Designing a minibinder against a PadR family regulator

The target is a PadR family transcriptional regulator from Hyphomicrobiales, possibly one domain of it. Its binding site spans helices, loops and strands, mixing aromatic and proline surfaces with polar and charged groups.

Target sequence: MEDRGFGRHGHRRHGPFSRERRGGRPFDYGELRLLALAMIAEQPRHGYELMKAIEERMGGSYSPSPGVIYPTLAWLEDMGYAAVETEDAGRKRYRITAEGEAFLTANRAAVDDLLSRLGQAENGRRDGIPAPVLRAMQNLKLALRLRLRRGALDKTSAEAIAAALDSAAQTVERS

Starting binder, with 64 residues and two interface helices: SGGSPEDDIKIIILKIILIIIEDIVEEIKAESDSENKEERLIQLFDLYERPFNELRRLLRRAAQ

A model of the two together, with the target as the first chain:
């Protein structure tokens, strides 16, 4: 009985209300809420404009549906982080509140990390570096950043990571 | 009243309306360089908001 898919590894991470039929999004609901609030902090936005801001930030690779956008706006409004600035024929424009600004400030590191990851994905090709190599470098950078947020590496882990990086350097040198 | 048969029927209808709007949005997004694509998407996003808020209110009432 070795097959027990007892890997919590295969655990379905749906989030509280991930009943979307379109599969998973590139980030969880908490990250989406932070991103949406950051976009509204840049300027007040209607729901479509928020979708466009997120889509553009993702380089066109993710275009949230209205079924993602409006529940996100509703959550931000319920928490008092966003408020309706104007309403014209039922069309609401949302602005950030003082509470929303405080929330972004309290979560600045997470917001900056999120925006850095998305900016790197948007610039998937850079002059002189093929896209697969660039993506792998960005993935490594993110993995190290996230791991180090949990605490310092012990000596064994640091040595294992260094060995892997040395091996990659040898591959580059030989290519 | 939370959980009334009339509310249940409204909830079903609103869910169907929202699904139809999302399906149309995805069809329009898949179009290649069509006329008024952005304007049509704006209008569909606007059409989604009111029934979404009504569904949300009904679902909260039913949970009481």
């Amino acid at each position: 009985m070795e097959d027990r898919g007892f890997g919590r590894h295969g655990h379905r991470r749906h989030g509280p209300f991930s009943r979307e039929r379109r599969g998973g999004r590139p980030f969880d609901y908490g990250e989406l809420r932070l991103l949406a609030l950051a976009m509204i902090a840049e300027q007040p936005r209607h729901g479509y404009e928020l979708m466009k801001a997120i889509e553009e930030r993702m380089g066109g690779s993710y275009s949230p549906s209205p079924g993602v956008i409006y529940p996100t706006l509703a959550w931000l409004e319920d928490m008092g982080y966003a408020a309706v600035e104007t309403e014209d024929a039922g069309r609401k424009r949302y602005r950030i509140t003082a509470e929303g600004e405080a929330f972004l400030t309290a979560n600045r590191a997470a917001v900056d990390d999120l925006l850095s990851r998305l900016g790197q994905a948007e610039n998937g090709r850079r002059d002189g570096i093929p896209a697969p190599v660039l993506r792998a470098m960005q993935n490594l950078k993110l993995a190290l950043r996230l791991r180090l947020r949990r605490g310092a590496l012990d000596k064994t882990s640091a040595e294992a990571i260094a060995a892997a990086l040395d091996s990659a350097a040898q591959t580059v040198e030989r290519s | 009243s939370g959980g009334s048969p009339e509310d249940d029927i409204k909830i079903i209808i609103l869910k169907i309306i929202l699904i139809i709007i999302e399906d149309i949005v995805e069809e329009i997004k898949a179009e290649s360089d069509s006329e008024n694509k952005e304007e049509r998407l704006i209008q569909l996003f606007d059409l989604y908001e009111r029934p979404f808020n009504e569904l949300r209110r009904l679902l909260r009432r039913a949970a009481q």

All structures and outcomes here come from comparing computed predictions of the interface, not from measurements. Each variant is made from the parent sequence, the best design so far, and its changes are kept only if it becomes the new parent. Changed residues always belong to the binder.

1. Glu22 to Asp shortens a first-helix residue that pairs with target Arg22 and bonds to the target Gly67 backbone. Tyr48 to Asp removes a second-helix ring lying against target Pro66, Gly67 and Tyr70. Predicted binding is greatly reduced, and no reliable complex emerges. Putting charge on a largely nonpolar surface may be costly.

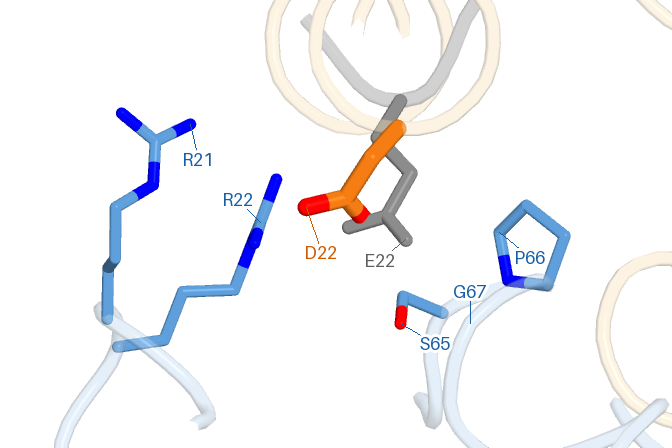
Glu22 to Asp, overlaid on the parent pose near target Arg22 and Gly67, with the old side chain gray, the new orange and target residues blue. Dashes in these pictures mark polar contacts in a single prediction; only those that persist from model to model count as bonds in the text.

2. Lys10 to Arg, away from the interface, accompanies Tyr48 to Phe and Phe52 to Tyr. In the second helix, Phe52 touches target Tyr70, Pro71 and Ala74. Predicted binding is sharply reduced. The binder's placement is uncertain, so contacts cannot explain why such conservative changes cost so much.

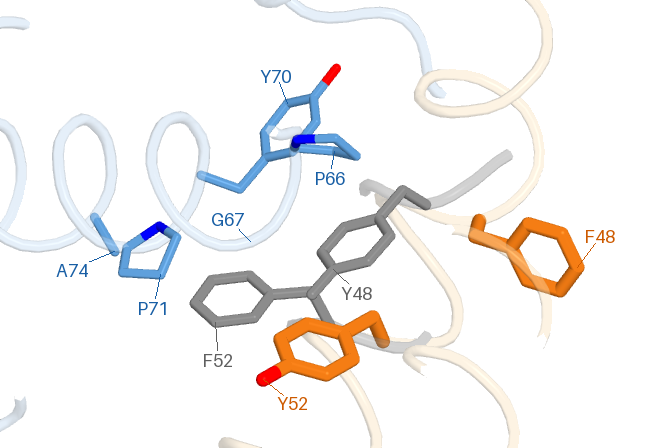
Tyr48 to Phe and Phe52 to Tyr, overlaid near target Pro66 and Tyr70.

3. Glu26 to Gln neutralizes another partner of target Arg22, and Glu38 to Leu alters a contact with target Tyr48. Binder Tyr48 to Met and Phe52 to Ile remove two rings beside target Tyr70. The result is greatly reduced predicted binding, with no dependable pose. Lost aromatic packing may contribute.

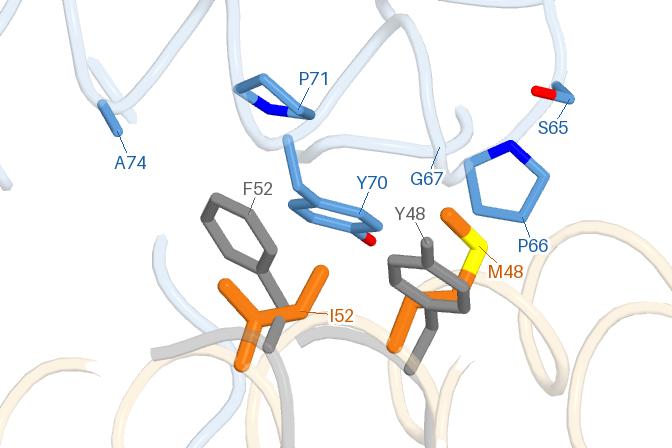
Tyr48 to Met and Phe52 to Ile, overlaid near target Tyr70 and Pro71.

4. Glu26 to Arg and Glu38 to Ser join Phe45 to Pro. In the second helix, Phe45 nestles among target Tyr48, Met51, Ser65, Pro66, Ile69 and Tyr70. Predicted binding is severely reduced, and docking is uncertain. Proline removes the ring and probably distorts the helix.

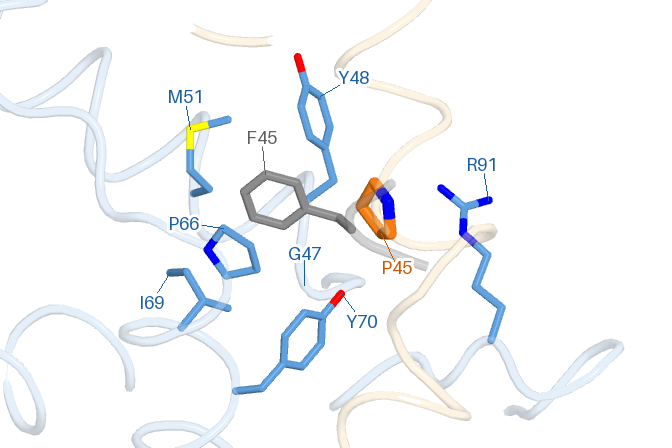
Phe45 to Pro, overlaid near target Tyr48, Met51 and Tyr70.

5. Glu22 to Val and Tyr48 to Phe come with Asp46 to Glu and Glu49 to Gln. Binder Asp46 pairs with target Arg91, while Glu49 touches target Tyr70 and Lys92 and hydrogen-bonds to target Tyr94. Predicted binding is greatly reduced, without a clear pose. Removing two acids near basic target residues may weaken attraction.

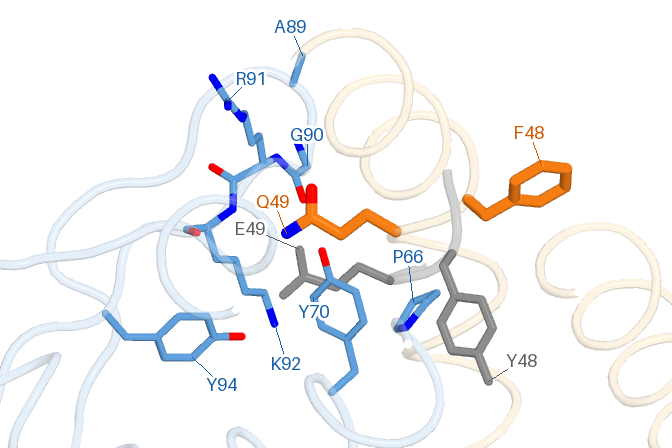
Tyr48 to Phe and Glu49 to Gln, overlaid near target Tyr70, Lys92 and Tyr94.

6. Glu22 to Ile, Glu38 to Trp and Phe52 to Ile accompany Arg56 to His. The arginine touches target Ala74 and pairs with target Asp78. This variant has much reduced predicted binding and cannot be placed reliably. Lost charge pairs or crowding at target Tyr48 could be responsible.

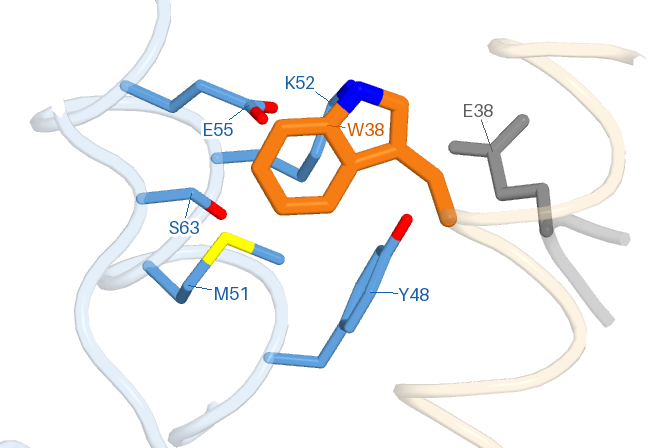
Glu38 to Trp, overlaid near target Tyr48 and Met51.

7. The changes are Glu22 to Tyr, Asp23 to Gln, Lys29 to Arg and Arg60 to Ala. Binder Asp23 has no steady contact, Lys29 hydrogen-bonds to target Ser63 and Pro64, and Arg60 pairs with target Asp78. Predicted binding is strongly reduced. No convincing complex forms, perhaps because several polar links are disturbed together.

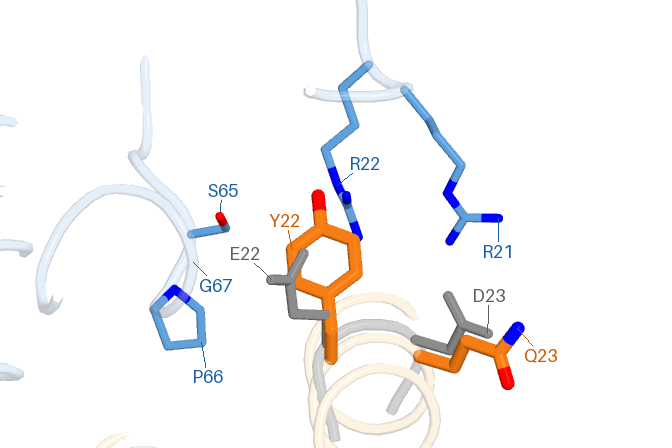
Glu22 to Tyr and Asp23 to Gln, overlaid near target Arg22 and Ser65.

8. Lys29 to Asn shortens the residue reaching target Ser63, while Glu49 to Gln and Phe52 to Leu alter two neighbors of target Tyr70. Predicted binding is greatly reduced, leaving the pose unresolved. Lost reach, charge and ring surface could each matter.

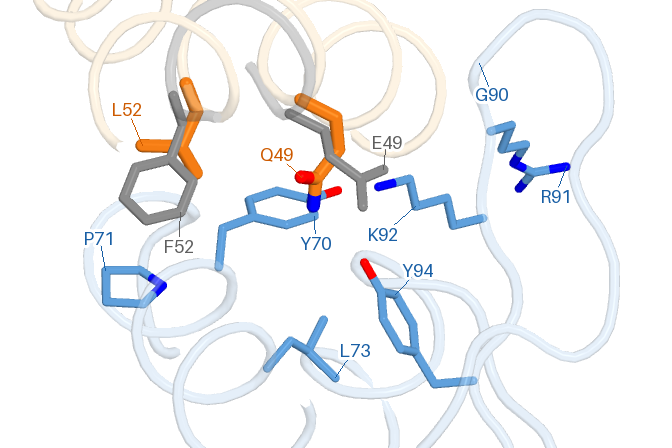
Glu49 to Gln and Phe52 to Leu, overlaid near target Tyr70 and Lys92.

9. Val25 to Met lengthens a first-helix contact with target Pro66, and Phe45 to Ile replaces the ring beside that proline. Predicted binding is sharply reduced, with no trustworthy pose. Branched isoleucine may fit poorly where a flat ring sits.

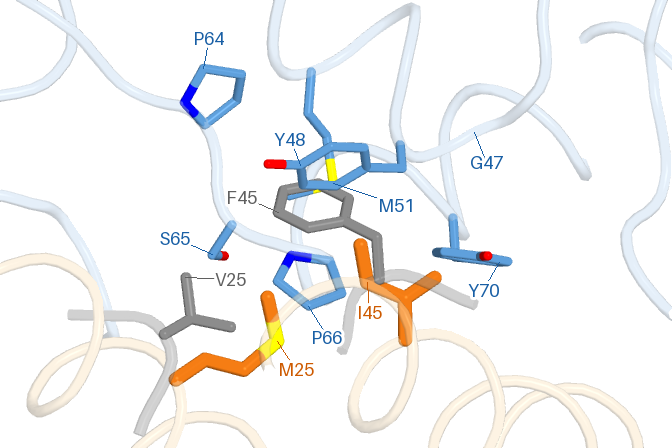
Phe45 to Ile and Val25 to Met near target Met51, Pro66 and Tyr70.

10. Phe45 to Ile now accompanies Glu26 to Val, which removes an acid paired with target Arg22. Again predicted binding is greatly reduced and placement is uncertain. The shared isoleucine is the natural suspect, although neither variant isolates it.

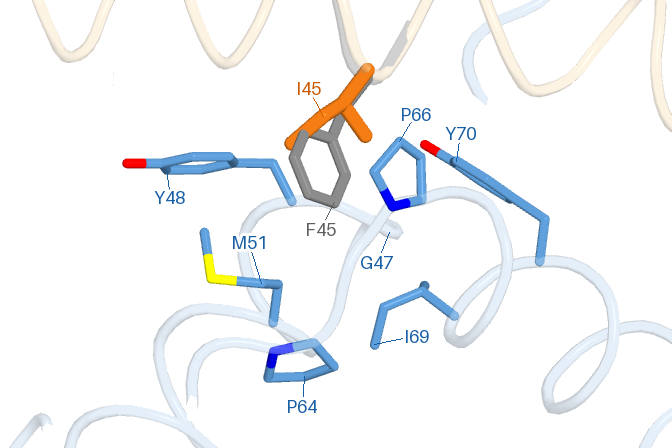
Phe45 to Ile, overlaid near target Tyr48, Ile69 and Tyr70.

11. Ile42 to Leu, against target Tyr48, joins Phe45 to Tyr, Phe52 to Thr and Arg56 to Tyr along the second helix's contact face. Predicted binding is reduced. In a shifted pose, Leu42 keeps its contact, and Tyr45 retains most packing and bonds to the target Pro64 backbone. Lost contacts with target Ala74 and Asp78 may outweigh that bond and a new salt bridge from Glu38 to target Lys52.

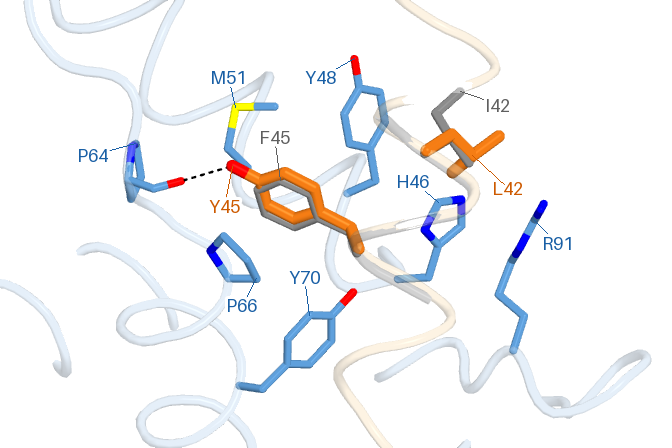
Phe45 to Tyr and Ile42 to Leu near target Tyr48 and Pro64, with the parent overlaid on the new pose.

12. Ile19 to Lys, at a position without steady contact, accompanies Phe45 to His and Phe52 to Met, both beside target Tyr70. Predicted binding is greatly reduced. His45 gains a hydrogen bond to that tyrosine but loses target Ser65 and Ile69, and Met52 misses target Ala74. The bond apparently cannot make up for diminished packing.

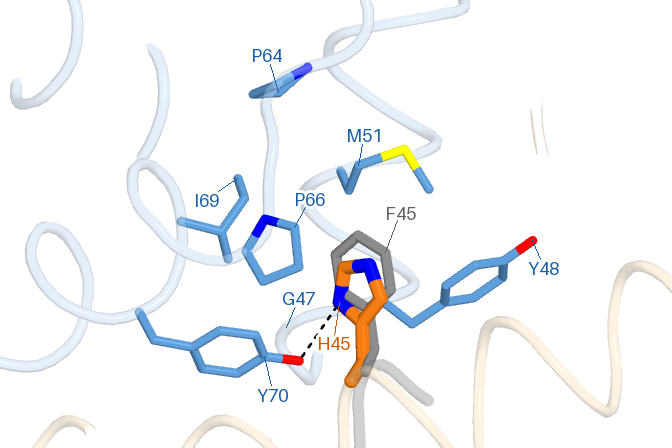
Phe45 to His near target Met51, Ile69 and Tyr70.

13. Glu22 to Asp, at the contact with target Arg22 and Gly67, comes with Ala30 to Arg, outside the interface. Predicted binding is improved, and this becomes the parent sequence. The pose shifts, and Glu49 loses its bond to target Tyr94. Asp22 trades the salt bridge for a hydrogen bond to target Ser65, keeping the backbone bond. The shorter acid may suit this spot, though Arg30 could help without steady contact.

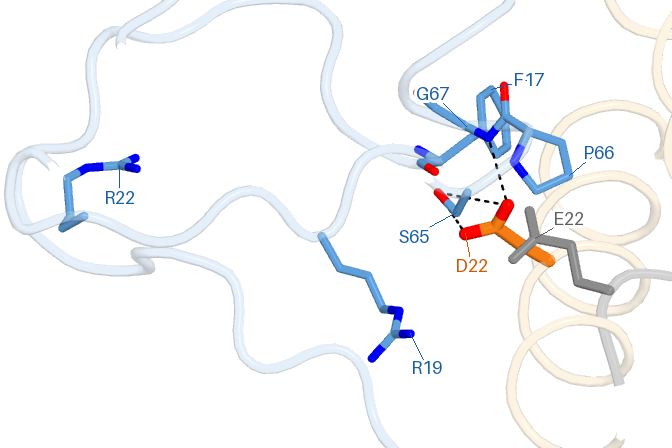
Glu22 to Asp near target Arg22, Ser65 and Gly67.

14. Asp46 to Asn neutralizes the partner of target Arg91. Glu49 to Thr shortens a residue now bonded to the target Lys92 backbone. Together they give reduced predicted binding. Both keep their packing, but the salt bridge and hydrogen bond disappear, suggesting that these basic strands favor acids.

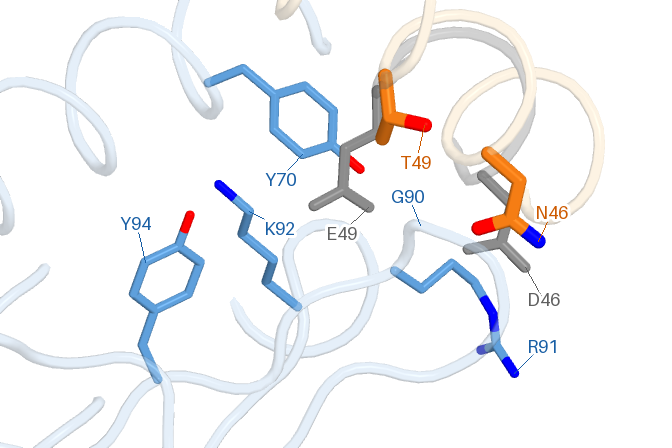
Glu49 to Thr and Asp46 to Asn near target Arg91 and Lys92.

15. Glu26 to Asp and Asn53 to Asp alter residues that only graze target Ser65 and Lys92, respectively. Phe52 to Tyr adds a hydroxyl beside target Tyr70, Pro71 and Ala74. With predicted binding improved, all three carry forward. The binder shifts, Tyr52 leaves target Ala74, Lys29 reaches target Met51, and Glu49 regains target Tyr94. Asp53 forms a salt bridge with target Lys92, a plausible source of the gain.

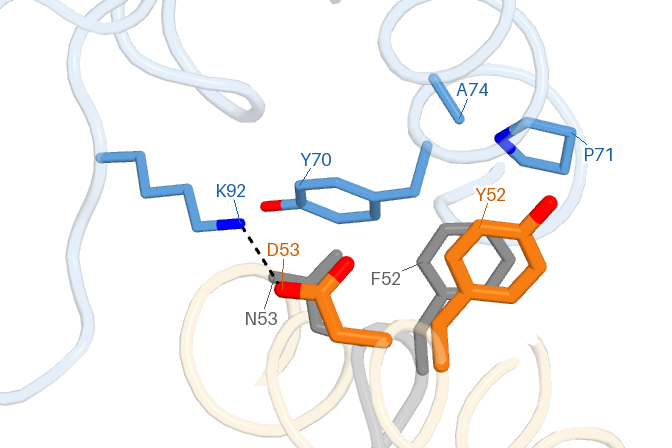
Phe52 to Tyr and Asn53 to Asp near target Tyr70, Pro71 and Lys92.

16. Tyr48 to Phe removes a hydroxyl beside target Pro66, Gly67 and Tyr70. Glu35 to Lys in the loop, and Pro51 to Asp and Leu59 to Glu in the second helix, alter residues without steady contacts. Predicted binding is improved, giving a new parent sequence. The pose moves, and binder Lys15, Leu18, Ile19 and Phe48 gather around target Phe17, while contacts from Phe45 to target Ile69 and Arg60 to target Asp78 disappear. Burying that loop ring probably helps, and removing proline may relax the helix. Phe48 also appears in variants 2 and 5, so context seems important.

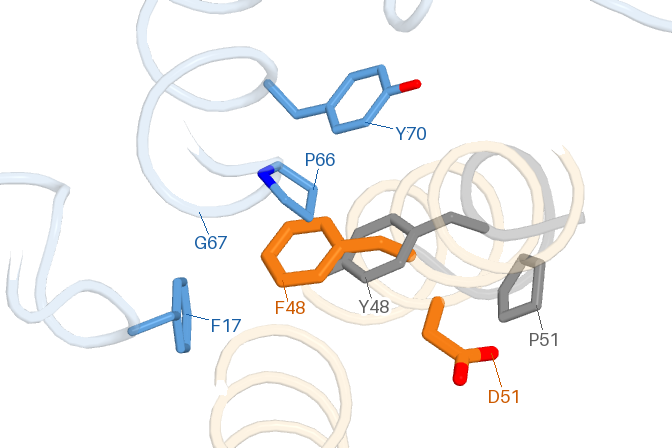
Tyr48 to Phe and Pro51 to Asp near target Phe17, Pro66 and Tyr70.

17. Ile42 to Thr alters a contact with target Tyr48, and Tyr52 to Leu replaces a ring now touching target Phe17, Tyr70 and Pro71. Predicted binding is greatly reduced. Thr42 only brushes the target, Leu52 keeps just target Tyr70, and the shifted Lys15 and Leu18 release target Phe17. Thinner nonpolar packing is the likely cause.

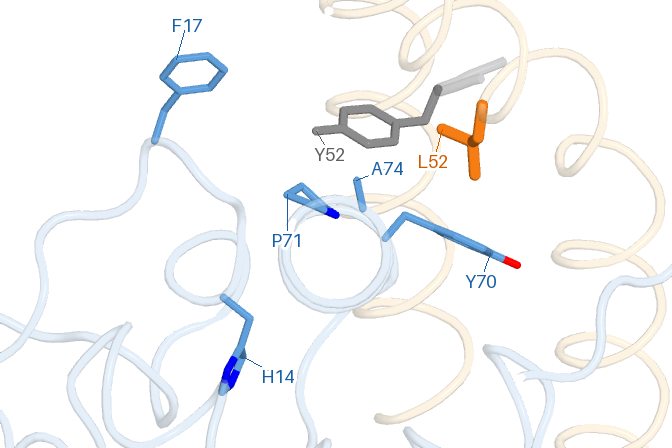
Tyr52 to Leu near target Phe17, Tyr70 and Pro71.

18. Phe48 to Val and Tyr52 to Trp resize two residues touching target Phe17 and Tyr70. Here predicted binding is reduced. Both positions lose target Phe17, as do binder Lys15 and Leu18, and Glu49 loses target Tyr94. A larger ring at one position apparently cannot replace a missing ring at the other.

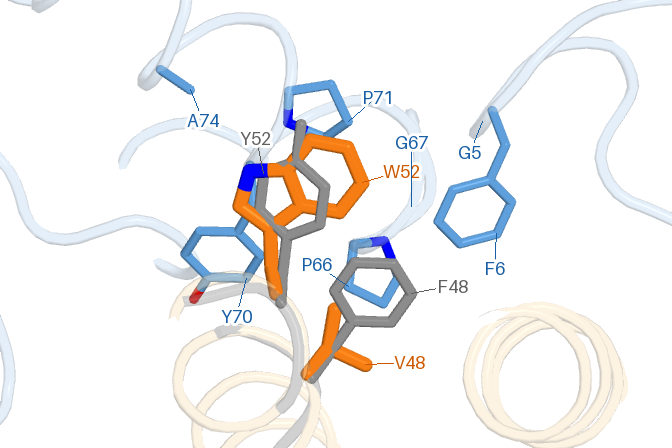
Tyr52 to Trp and Phe48 to Val near target Pro66, Tyr70 and Pro71.

19. Asp22 to Glu lengthens the acid bonded to target Ser65 and Gly67. Asp26 to Glu and Asp51 to Tyr alter residues with marginal and no steady contact, respectively. Predicted binding is essentially unchanged, so the parent sequence stays. Glu22 keeps both hydrogen bonds, although some packing on target Phe17 and Met51 is lost. Those bonds may matter more than the acid's length.

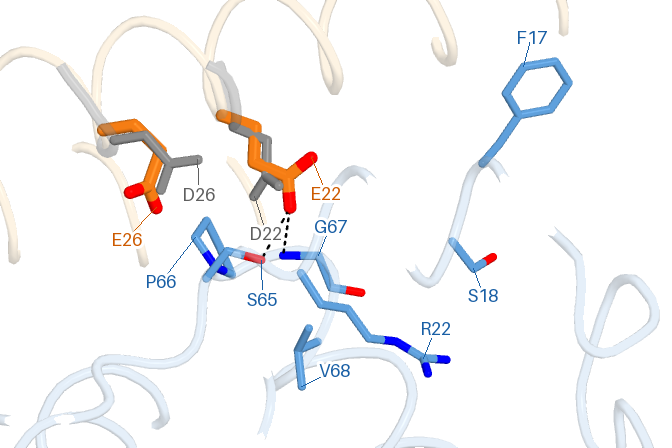
Asp22 to Glu and Asp26 to Glu near target Phe17, Ser65 and Gly67.

The best design is variant 16, which also carries the changes from variants 13 and 15. Its interface is confidently modelled, and predicted binding is greatly improved over the start.

Final sequence: SGGSPEDDIKIIILKIILIIIDDIVDEIKRESDSKNKEERLIQLFDLFERDYDELRRLERRAAQ

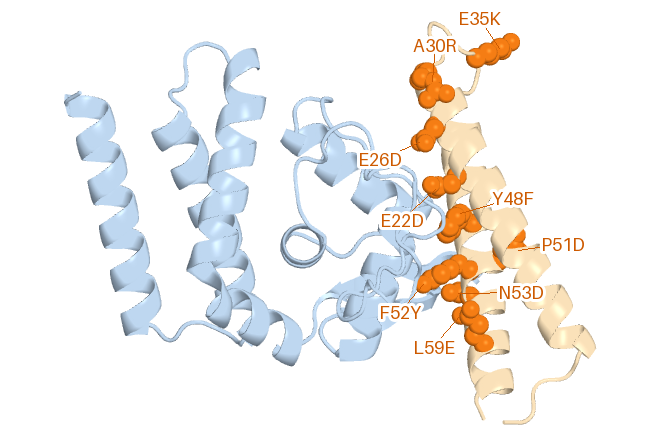
The final complex, with the target pale blue, the binder pale orange and side chains that differ from the start as orange spheres.

The predictions favor an aromatic core of binder Phe45, Phe48 and Tyr52 around target Tyr70 and the nearby prolines. Binder Phe48 and Tyr52 also cover target Phe17, together with Lys15, Leu18, Ile19 and Leu55 of the binder. Aliphatic side chains extend the packing, with Val25 on target Pro66 and Leu41 and Ile42 on target Tyr48.

Around this core, the favored binder has an acid at 22 for target Ser65 and Gly67, lysine at 29 for target Ser63 and Pro64, acids at 46, 49 and 53 for target Arg91, Tyr94 and Lys92, and arginine at 56 for target Asp78. Because every variant combines changes, these individual preferences remain inferences. The predictions argue against proline, isoleucine or histidine at binder position 45, nonaromatic residues at 48 and 52, and neutralizing the acids that face the target's basic strands.